Antibody Fv mutations at the surface of UspA

The target is universal stress protein UspA from Rhodobacterales, possibly a single domain of it. The site spans several strands, nearby loops and two helical stretches rich in arginine and lysine.

Target sequence: MFKSILLALDINDPDGAVRCTKAAVEMVTSQGASLHILNVVPDDGMAIVSASLKADHNETAVEASRAALRAWAQSNVPPELGPQLHVARGKIYDQILKTARKLNVDAIVVGAHNPELKDYLLGSNAARVARHAKQSVFVIR

Starting antibody Fv: VH: EVQLVESGGGLVQPGGSLRLSCAASGFSVSSYRMNWVRQAPGKGLEWVSWIQGRGGNSTYADSVKGRFTISRDNAKNSLSLQMNSLRDEDTAVYYCARLDAEDVDNGLDVWGQGTTVTVSS VL: DIQMTQSPSSVSASVGDRVTITCRASQGIDNDLAWYQQKPGKAPKFLIYAASKLASGVPSRFSGSGSGTDFTLTISSLQPEDFATYYCLQDYGQPLTFGGGTKVEIK

A model of the two together, with the target as the first chain:
């Protein structure tokens, strides 16, 4: 049914990330699909705060995301699946849609909520992804 | 040093076959989307195909779909393009190119020097 | 398929001139546009991605702008090593498509 799956992972929601990862791994395994995993670094005001630092400090959040995503994959994804790992910066739903299009995936797996006090990032993002995606969207609760 | 080196070009008759190879050094082909791009004599660039790093799905330009097959050998750290049912319009310099995988906003950041395929009737 | 139209097809310029090359997409492609430089007998060289971001090691005299359908590559002060053919590439959709190229020549 699906040949290529994009998992949009929120590494700051470990319980949700585990559920989403398990779902995506099961789908990939049962269908022999390829797996792509994306973490999006939100683009919220950070450039102004870090203007006086070294140039490479502007990329610290992206580098931390790459490291965290590698560690996540090593711990949570069977290595024989060979997932491709991606990091993007910007609006979360927008980067998910862009990545899905550029990678030509068949399905997108997203979490329903963020465990923070405000569940606006994942809940709002899941709704926007489902509304605008051309691909099938799986929202994991 | 990051490098791509193509080989396997040559002269072939219409209807014939060739297999191009692209040897990578300084990085693992399994970590990047790899591409073939061609350029006919005196013409512009034309994208041919890509293959994902891990997982192995691939996409082709309509002009080559069904005739060309892109593949990867991770043990040899190499990319291949099997070209069947060759036509005059397939005459070109063939480049392999790496898509930068560090950011979704990216481009073809590493290119080989190309290998020439001539299809002559 | 998304068609990319470059203009002009060629431009004659002198060292020190400001050169502007345009690329137009047949549909909106957001900022999913890259620019490449190619000299005769050589492979293309990566210049600009995401419409406006310079690739590593590219001189600051190169700049890109635009979004949606209309894009521009600018060389603010042409140097002898900049005489080449320039191509845009969209990767918004499949298949990936290049513009037809713009040759920058010595006047």

All structures and outcomes here come from computation, and none from measurement. H: and L: mark the binder's heavy and light chains, while unprefixed residues belong to the target. Numbering is sequential along each chain. Each round mutates the reference, meaning the best design so far.

In the starting model, acidic residues from both binder chains surround Lys98, Arg101 and Lys102. CDR-H3 also reaches Arg66, while CDR-H2 lies against His36, Gln84, Leu103 and Asn104.

In round 1, H:p.Asp105Ser is expected to lower affinity for the target. H:Asp105, in CDR-H3, forms a salt bridge with Lys98, whereas the serine variant cannot be placed reliably on the target. A short, neutral hydroxyl is probably a poor replacement for a carboxylate beside this lysine. Aspartate stays.

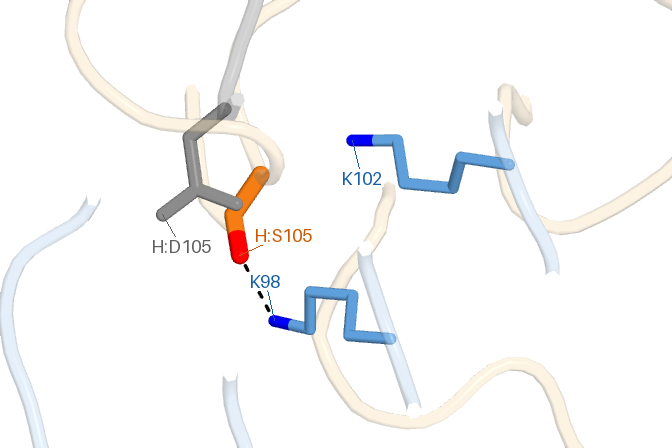
H:p.Asp105Ser near Lys98 and Lys102, with the old side chain gray, the new one orange and target residues blue. Each close-up shows one of several predicted models, with close polar atoms joined by dashes; only those that persist from model to model count as bonds in the text.

Under H:p.Asn57Trp in round 2, the interface is predicted to become weaker. H:Asn57, in CDR-H2, only grazes Ser4, Ser34 and Leu103, and tryptophan leaves the binding geometry uncertain. Its large ring may not fit, since light contact does not necessarily mean spare room. The reference is unchanged.

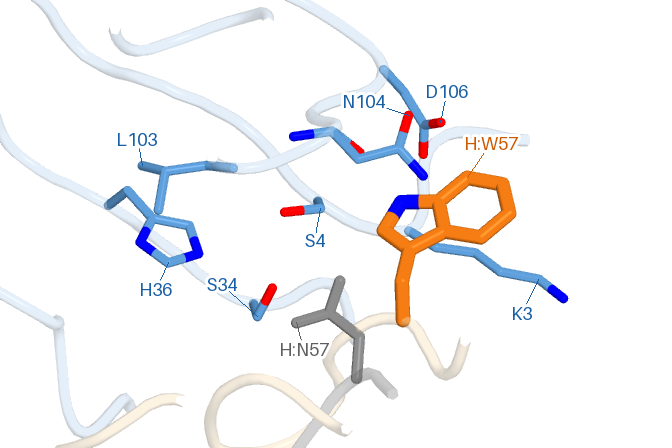
H:p.Asn57Trp with Ser4, Ser34, His36, Leu103 and Asn104.

Predicted binding after H:p.Ala101Val, in round 3, is improved. This CDR-H3 alanine just brushes Leu85, but valine packs against Gln84 and His86 and hydrogen-bonds to His86 through its backbone. Elsewhere, H:Glu102 gains a salt bridge to Arg70, H:Val104 a backbone-to-backbone hydrogen bond with Val87, and L:Asp30 a salt bridge to Arg101, while H:Gln52 loses its bond to the Leu103 backbone. Valine adds nonpolar surface and favors an extended backbone, which may settle the loop along the target strand. This becomes the reference.

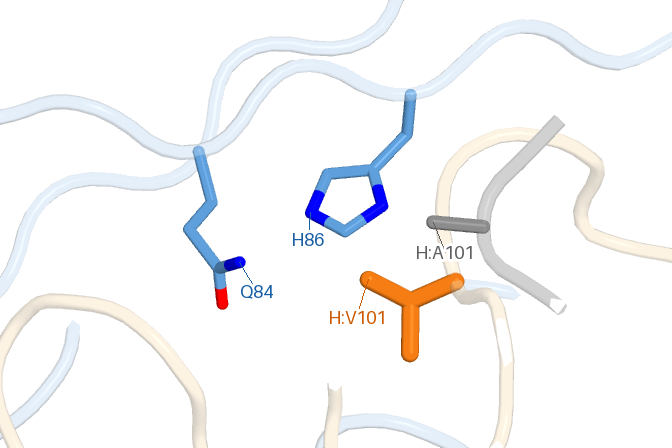
H:p.Ala101Val with Gln84 and His86.

With H:p.Asn106Gln in round 4, modelled binding suffers badly. H:Asn106, in CDR-H3, makes only glancing contact with Lys102, and the glutamine variant yields no trustworthy complex. That contact does not explain so large a loss, though the shorter amide might support the loop's shape. Asparagine is retained.

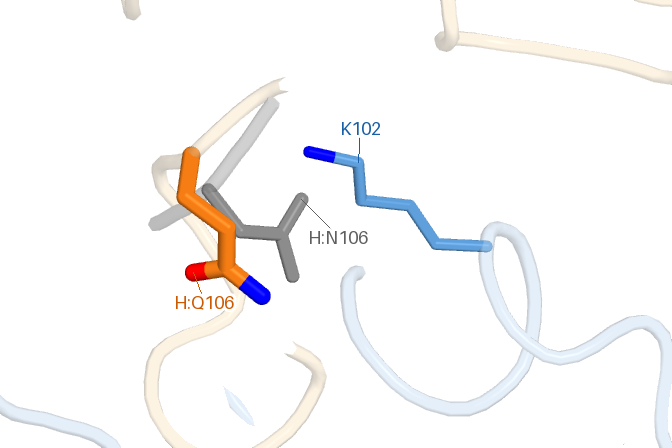
H:p.Asn106Gln beside Lys102.

Round 5 tests H:p.Asn57Glu, which roughly matches the reference in the predictions. Asparagine's faint contacts with Ser4, Ser34, His36, Leu103 and Asn104 give way to a hydrogen bond from glutamate to Ser4. H:Gln52 regains its bond to the Leu103 backbone but stops packing against His36. The position seems to accept a flexible polar side chain more readily than tryptophan, but the mutation is not kept.

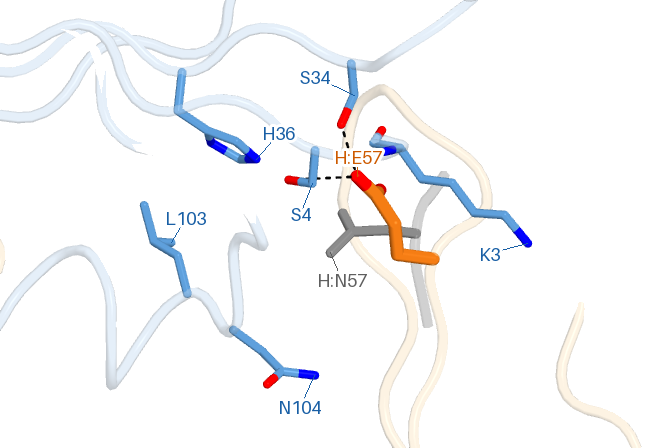
H:p.Asn57Glu with Ser4, Ser34, His36, Leu103 and Asn104.

When H:p.Gly53Lys is introduced in round 6, predicted binding is greatly weakened. The CDR-H2 glycine sits just within reach of Gln84, and with lysine no dependable binding arrangement emerges. A long side chain may crowd the strand, or the loop may need backbone angles that glycine adopts most easily. Glycine stays.

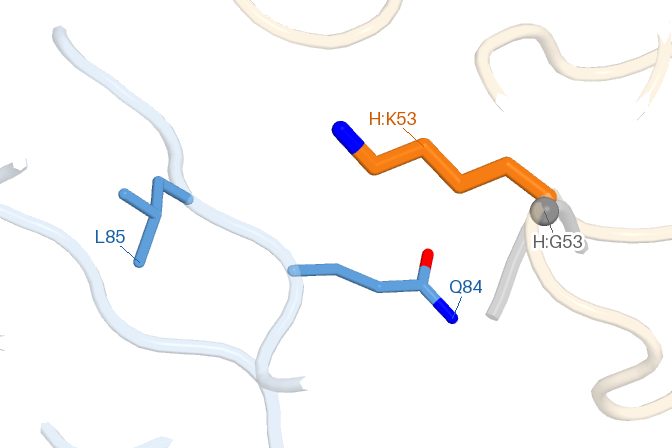
H:p.Gly53Lys near Gln84 and Leu85.

In round 7, H:p.Asp103Val is expected to reduce affinity. This CDR-H3 aspartate skims Arg66 and Val87. Valine does the same and adds only a faint touch on Val62, while L:Asp91 loses its packing against Lys102. Negative charge near Arg66 may help even without a salt bridge, and valine buries little in return. The mutation is dropped.

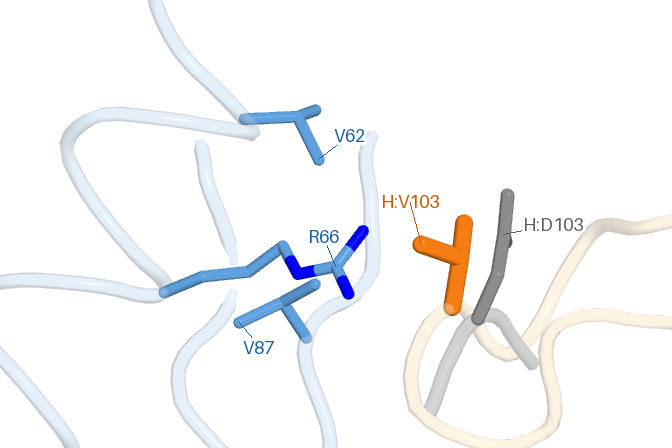
H:p.Asp103Val with Val62, Arg66 and Val87.

Under H:p.Gln52Ile in round 8, the modelled interface becomes stronger. Both residues rest against His36 from CDR-H2. H:Asn57 gains a hydrogen bond to Ser4, while the salt bridges from L:Asp30 to Arg101 and from L:Asp91 to Lys102 disappear. These contacts alone do not explain the gain, but a less flexible, nonpolar side chain may suit the histidine ring better. Isoleucine joins H:Val101 in the reference.

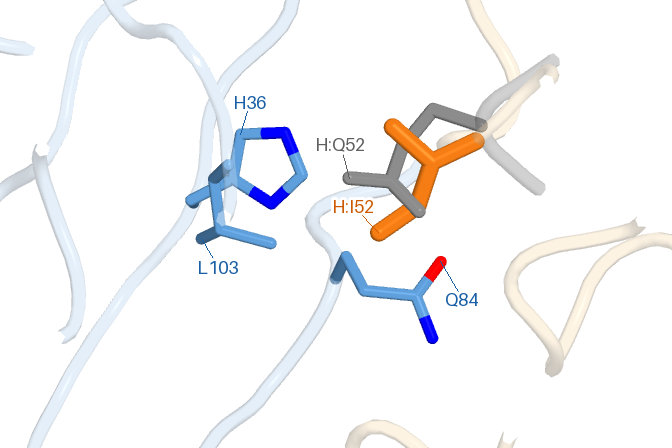
H:p.Gln52Ile with His36, Gln84 and Leu103.

With H:p.Leu99Gln in round 9, predicted binding improves greatly. Neither residue at this CDR-H3 position keeps a consistent contact with the target. However, H:Val101 shifts its packing from His86 to Leu103, H:Val104 shifts from Ala88 to Lys102, and H:Asn57 settles against Ser4. The effect is presumably indirect, perhaps through the way the base of the loop is supported. Glutamine is carried forward.

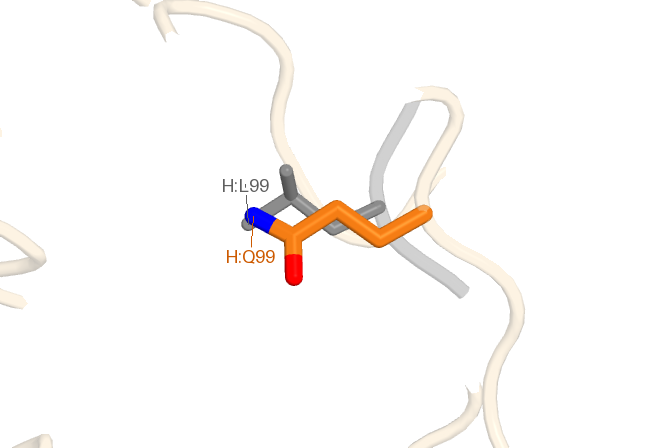
H:p.Leu99Gln, with no target residue close enough to be drawn.

Round 10 tests H:p.Asp105Glu, which is computed to be about level with the reference. Aspartate now forms salt bridges with both Lys98 and Lys102. Glutamate bridges only to Lys98 but also packs against it, and L:Asn31 gains a hydrogen bond to that lysine. Together with the serine result, this suggests that charge matters more here than length. The reference keeps aspartate.

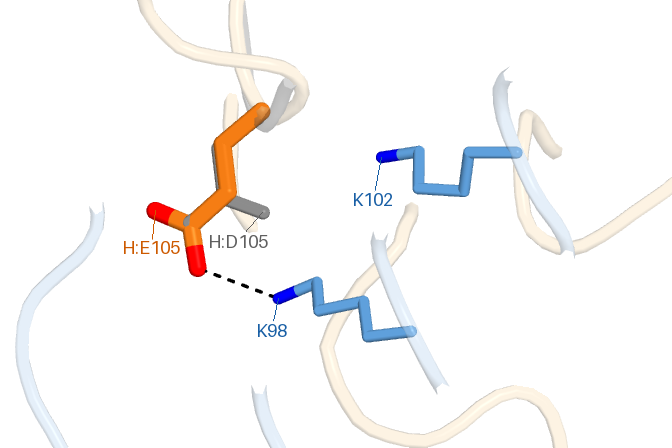
H:p.Asp105Glu with Lys98 and Lys102.

When H:p.Val104Phe is introduced in round 11, modelled binding is much weaker. The CDR-H3 valine lies against Lys102 and Leu103, and its backbone hydrogen-bonds to Lys102. Phenylalanine also reaches His86 and Thr99 but lacks that bond. H:Asp105 loses its salt bridge to Lys102, although L:Asp91 trades packing for a bridge to it. The ring probably disturbs the fit around this lysine, despite touching more of the target. Valine stays.

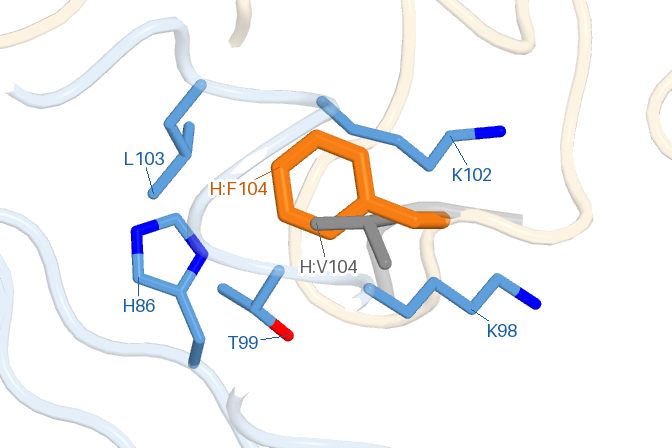
H:p.Val104Phe with His86, Lys98, Thr99, Lys102 and Leu103.

In round 12, L:p.Asp91Leu is expected to lower affinity. The CDR-L3 aspartate packs against Lys102, which leucine scarcely reaches. H:Val101 regains contact with His86, but H:Val104 loses its packing against Leu103, and L:Gln94 its hydrogen bond to the Arg101 backbone. An acid likely suits this positive neighborhood even without a direct salt bridge. Leucine is not kept.

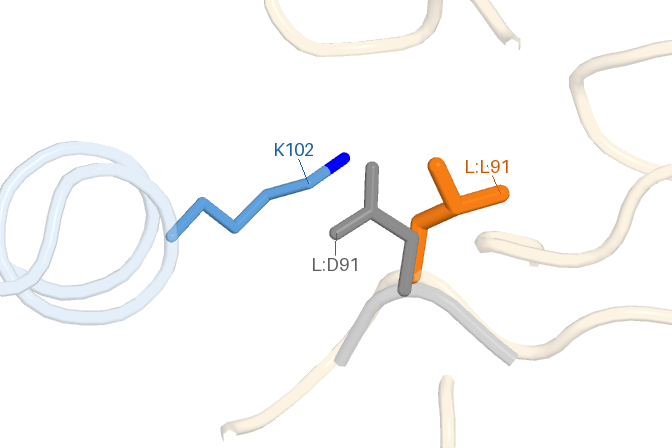
L:p.Asp91Leu beside Lys102.

Under H:p.Glu102Tyr in round 13, the predicted interface is neither clearly stronger nor weaker. The CDR-H3 glutamate forms salt bridges with Arg66 and Arg70. Tyrosine gives these up, but hydrogen-bonds to the Arg66 backbone and lies along Leu85, His86 and Val87. Both residues pack against Arg66 and pair backbones with Val87. The new contacts appear to offset the lost charge pairing, and the reference is unchanged.

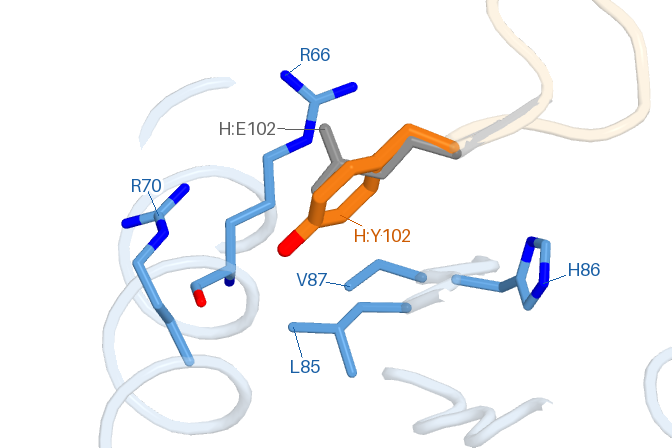
H:p.Glu102Tyr with Arg66, Arg70, Leu85, His86 and Val87.

Predicted binding after H:p.Trp50Lys, in round 14, is reduced. The CDR-H2 tryptophan covers Leu103 and Asn104, whereas lysine finds no lasting contact. H:Ile52 moves from His36 to Leu103, H:Arg33 loses its bond to the Lys102 backbone, and H:Asn57 stops packing against Ser4. New hydrogen bonds from H:Arg54 to Gly82 and Gln84 apparently cannot make up for the broad aromatic surface. Tryptophan stays.

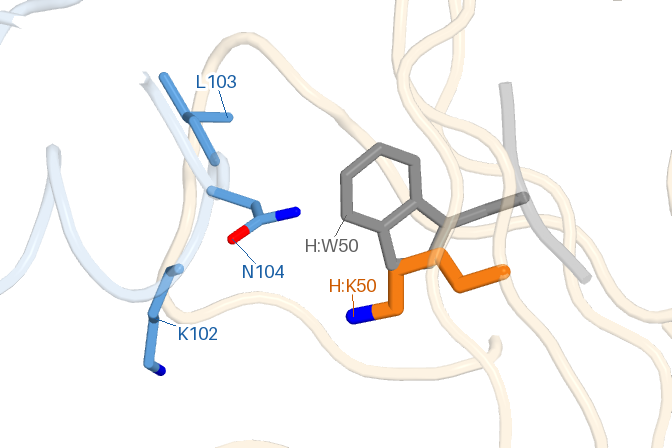
H:p.Trp50Lys with Lys102, Leu103 and Asn104.

With L:p.Asp32Lys in round 15, computed binding suffers severely. This CDR-L1 aspartate forms salt bridges with Lys98, Arg101 and Lys102 and also packs against Lys102. The lysine variant has no reliable placement, most likely because reversing the charge turns attraction to that cluster into repulsion. Aspartate is retained.

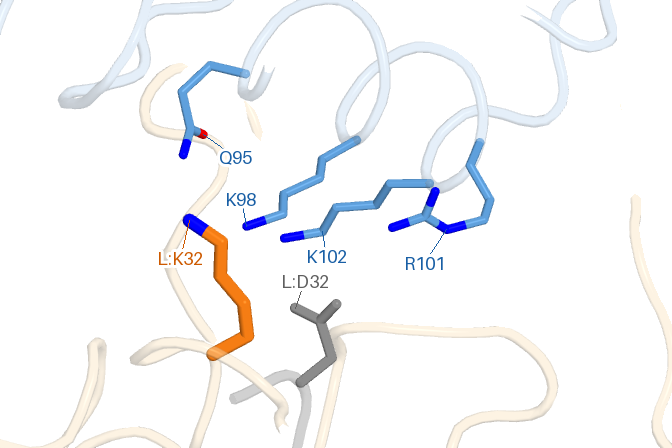
L:p.Asp32Lys with Gln95, Lys98, Arg101 and Lys102.

The best design overall is the round 9 reference, carrying H:p.Gln52Ile, H:p.Leu99Gln and H:p.Ala101Val. It is predicted to bind far better than the start, and its interface is modelled with confidence.

Final sequence: VH: EVQLVESGGGLVQPGGSLRLSCAASGFSVSSYRMNWVRQAPGKGLEWVSWIIGRGGNSTYADSVKGRFTISRDNAKNSLSLQMNSLRDEDTAVYYCARQDVEDVDNGLDVWGQGTTVTVSS VL: DIQMTQSPSSVSASVGDRVTITCRASQGIDNDLAWYQQKPGKAPKFLIYAASKLASGVPSRFSGSGSGTDFTLTISSLQPEDFATYYCLQDYGQPLTFGGGTKVEIK

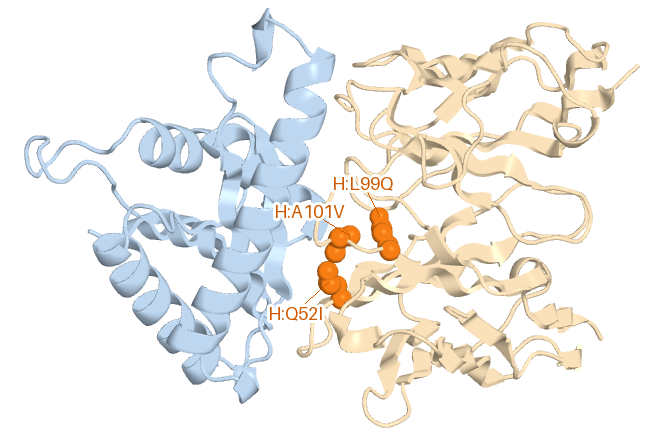
The whole final complex, with the target pale blue, the binder pale orange and the side chains that differ from the start as orange spheres.

For this target, the predictions favor acidic side chains around Lys98, Arg101 and Lys102: L:Asp32, L:Asp91, and aspartate or glutamate at H:105. Near Arg66, they prefer aspartate to valine at H:103, while H:102 can use either glutamate's charge or tyrosine's packing. Nonpolar contact comes from the broad ring of H:Trp50 over Leu103 and Asn104, and from compact branched residues: H:Ile52 against His36, and H:Val101 and H:Val104 around Leu103.

The predictions also favor H:Gln99, H:Gly53 and H:Asn106, which touch the target little or not at all and may instead shape the loops. They argue against removing or reversing the negative charges that face the lysine cluster, placing lysine at H:50 or H:53, and putting a large aromatic ring at H:57 or H:104.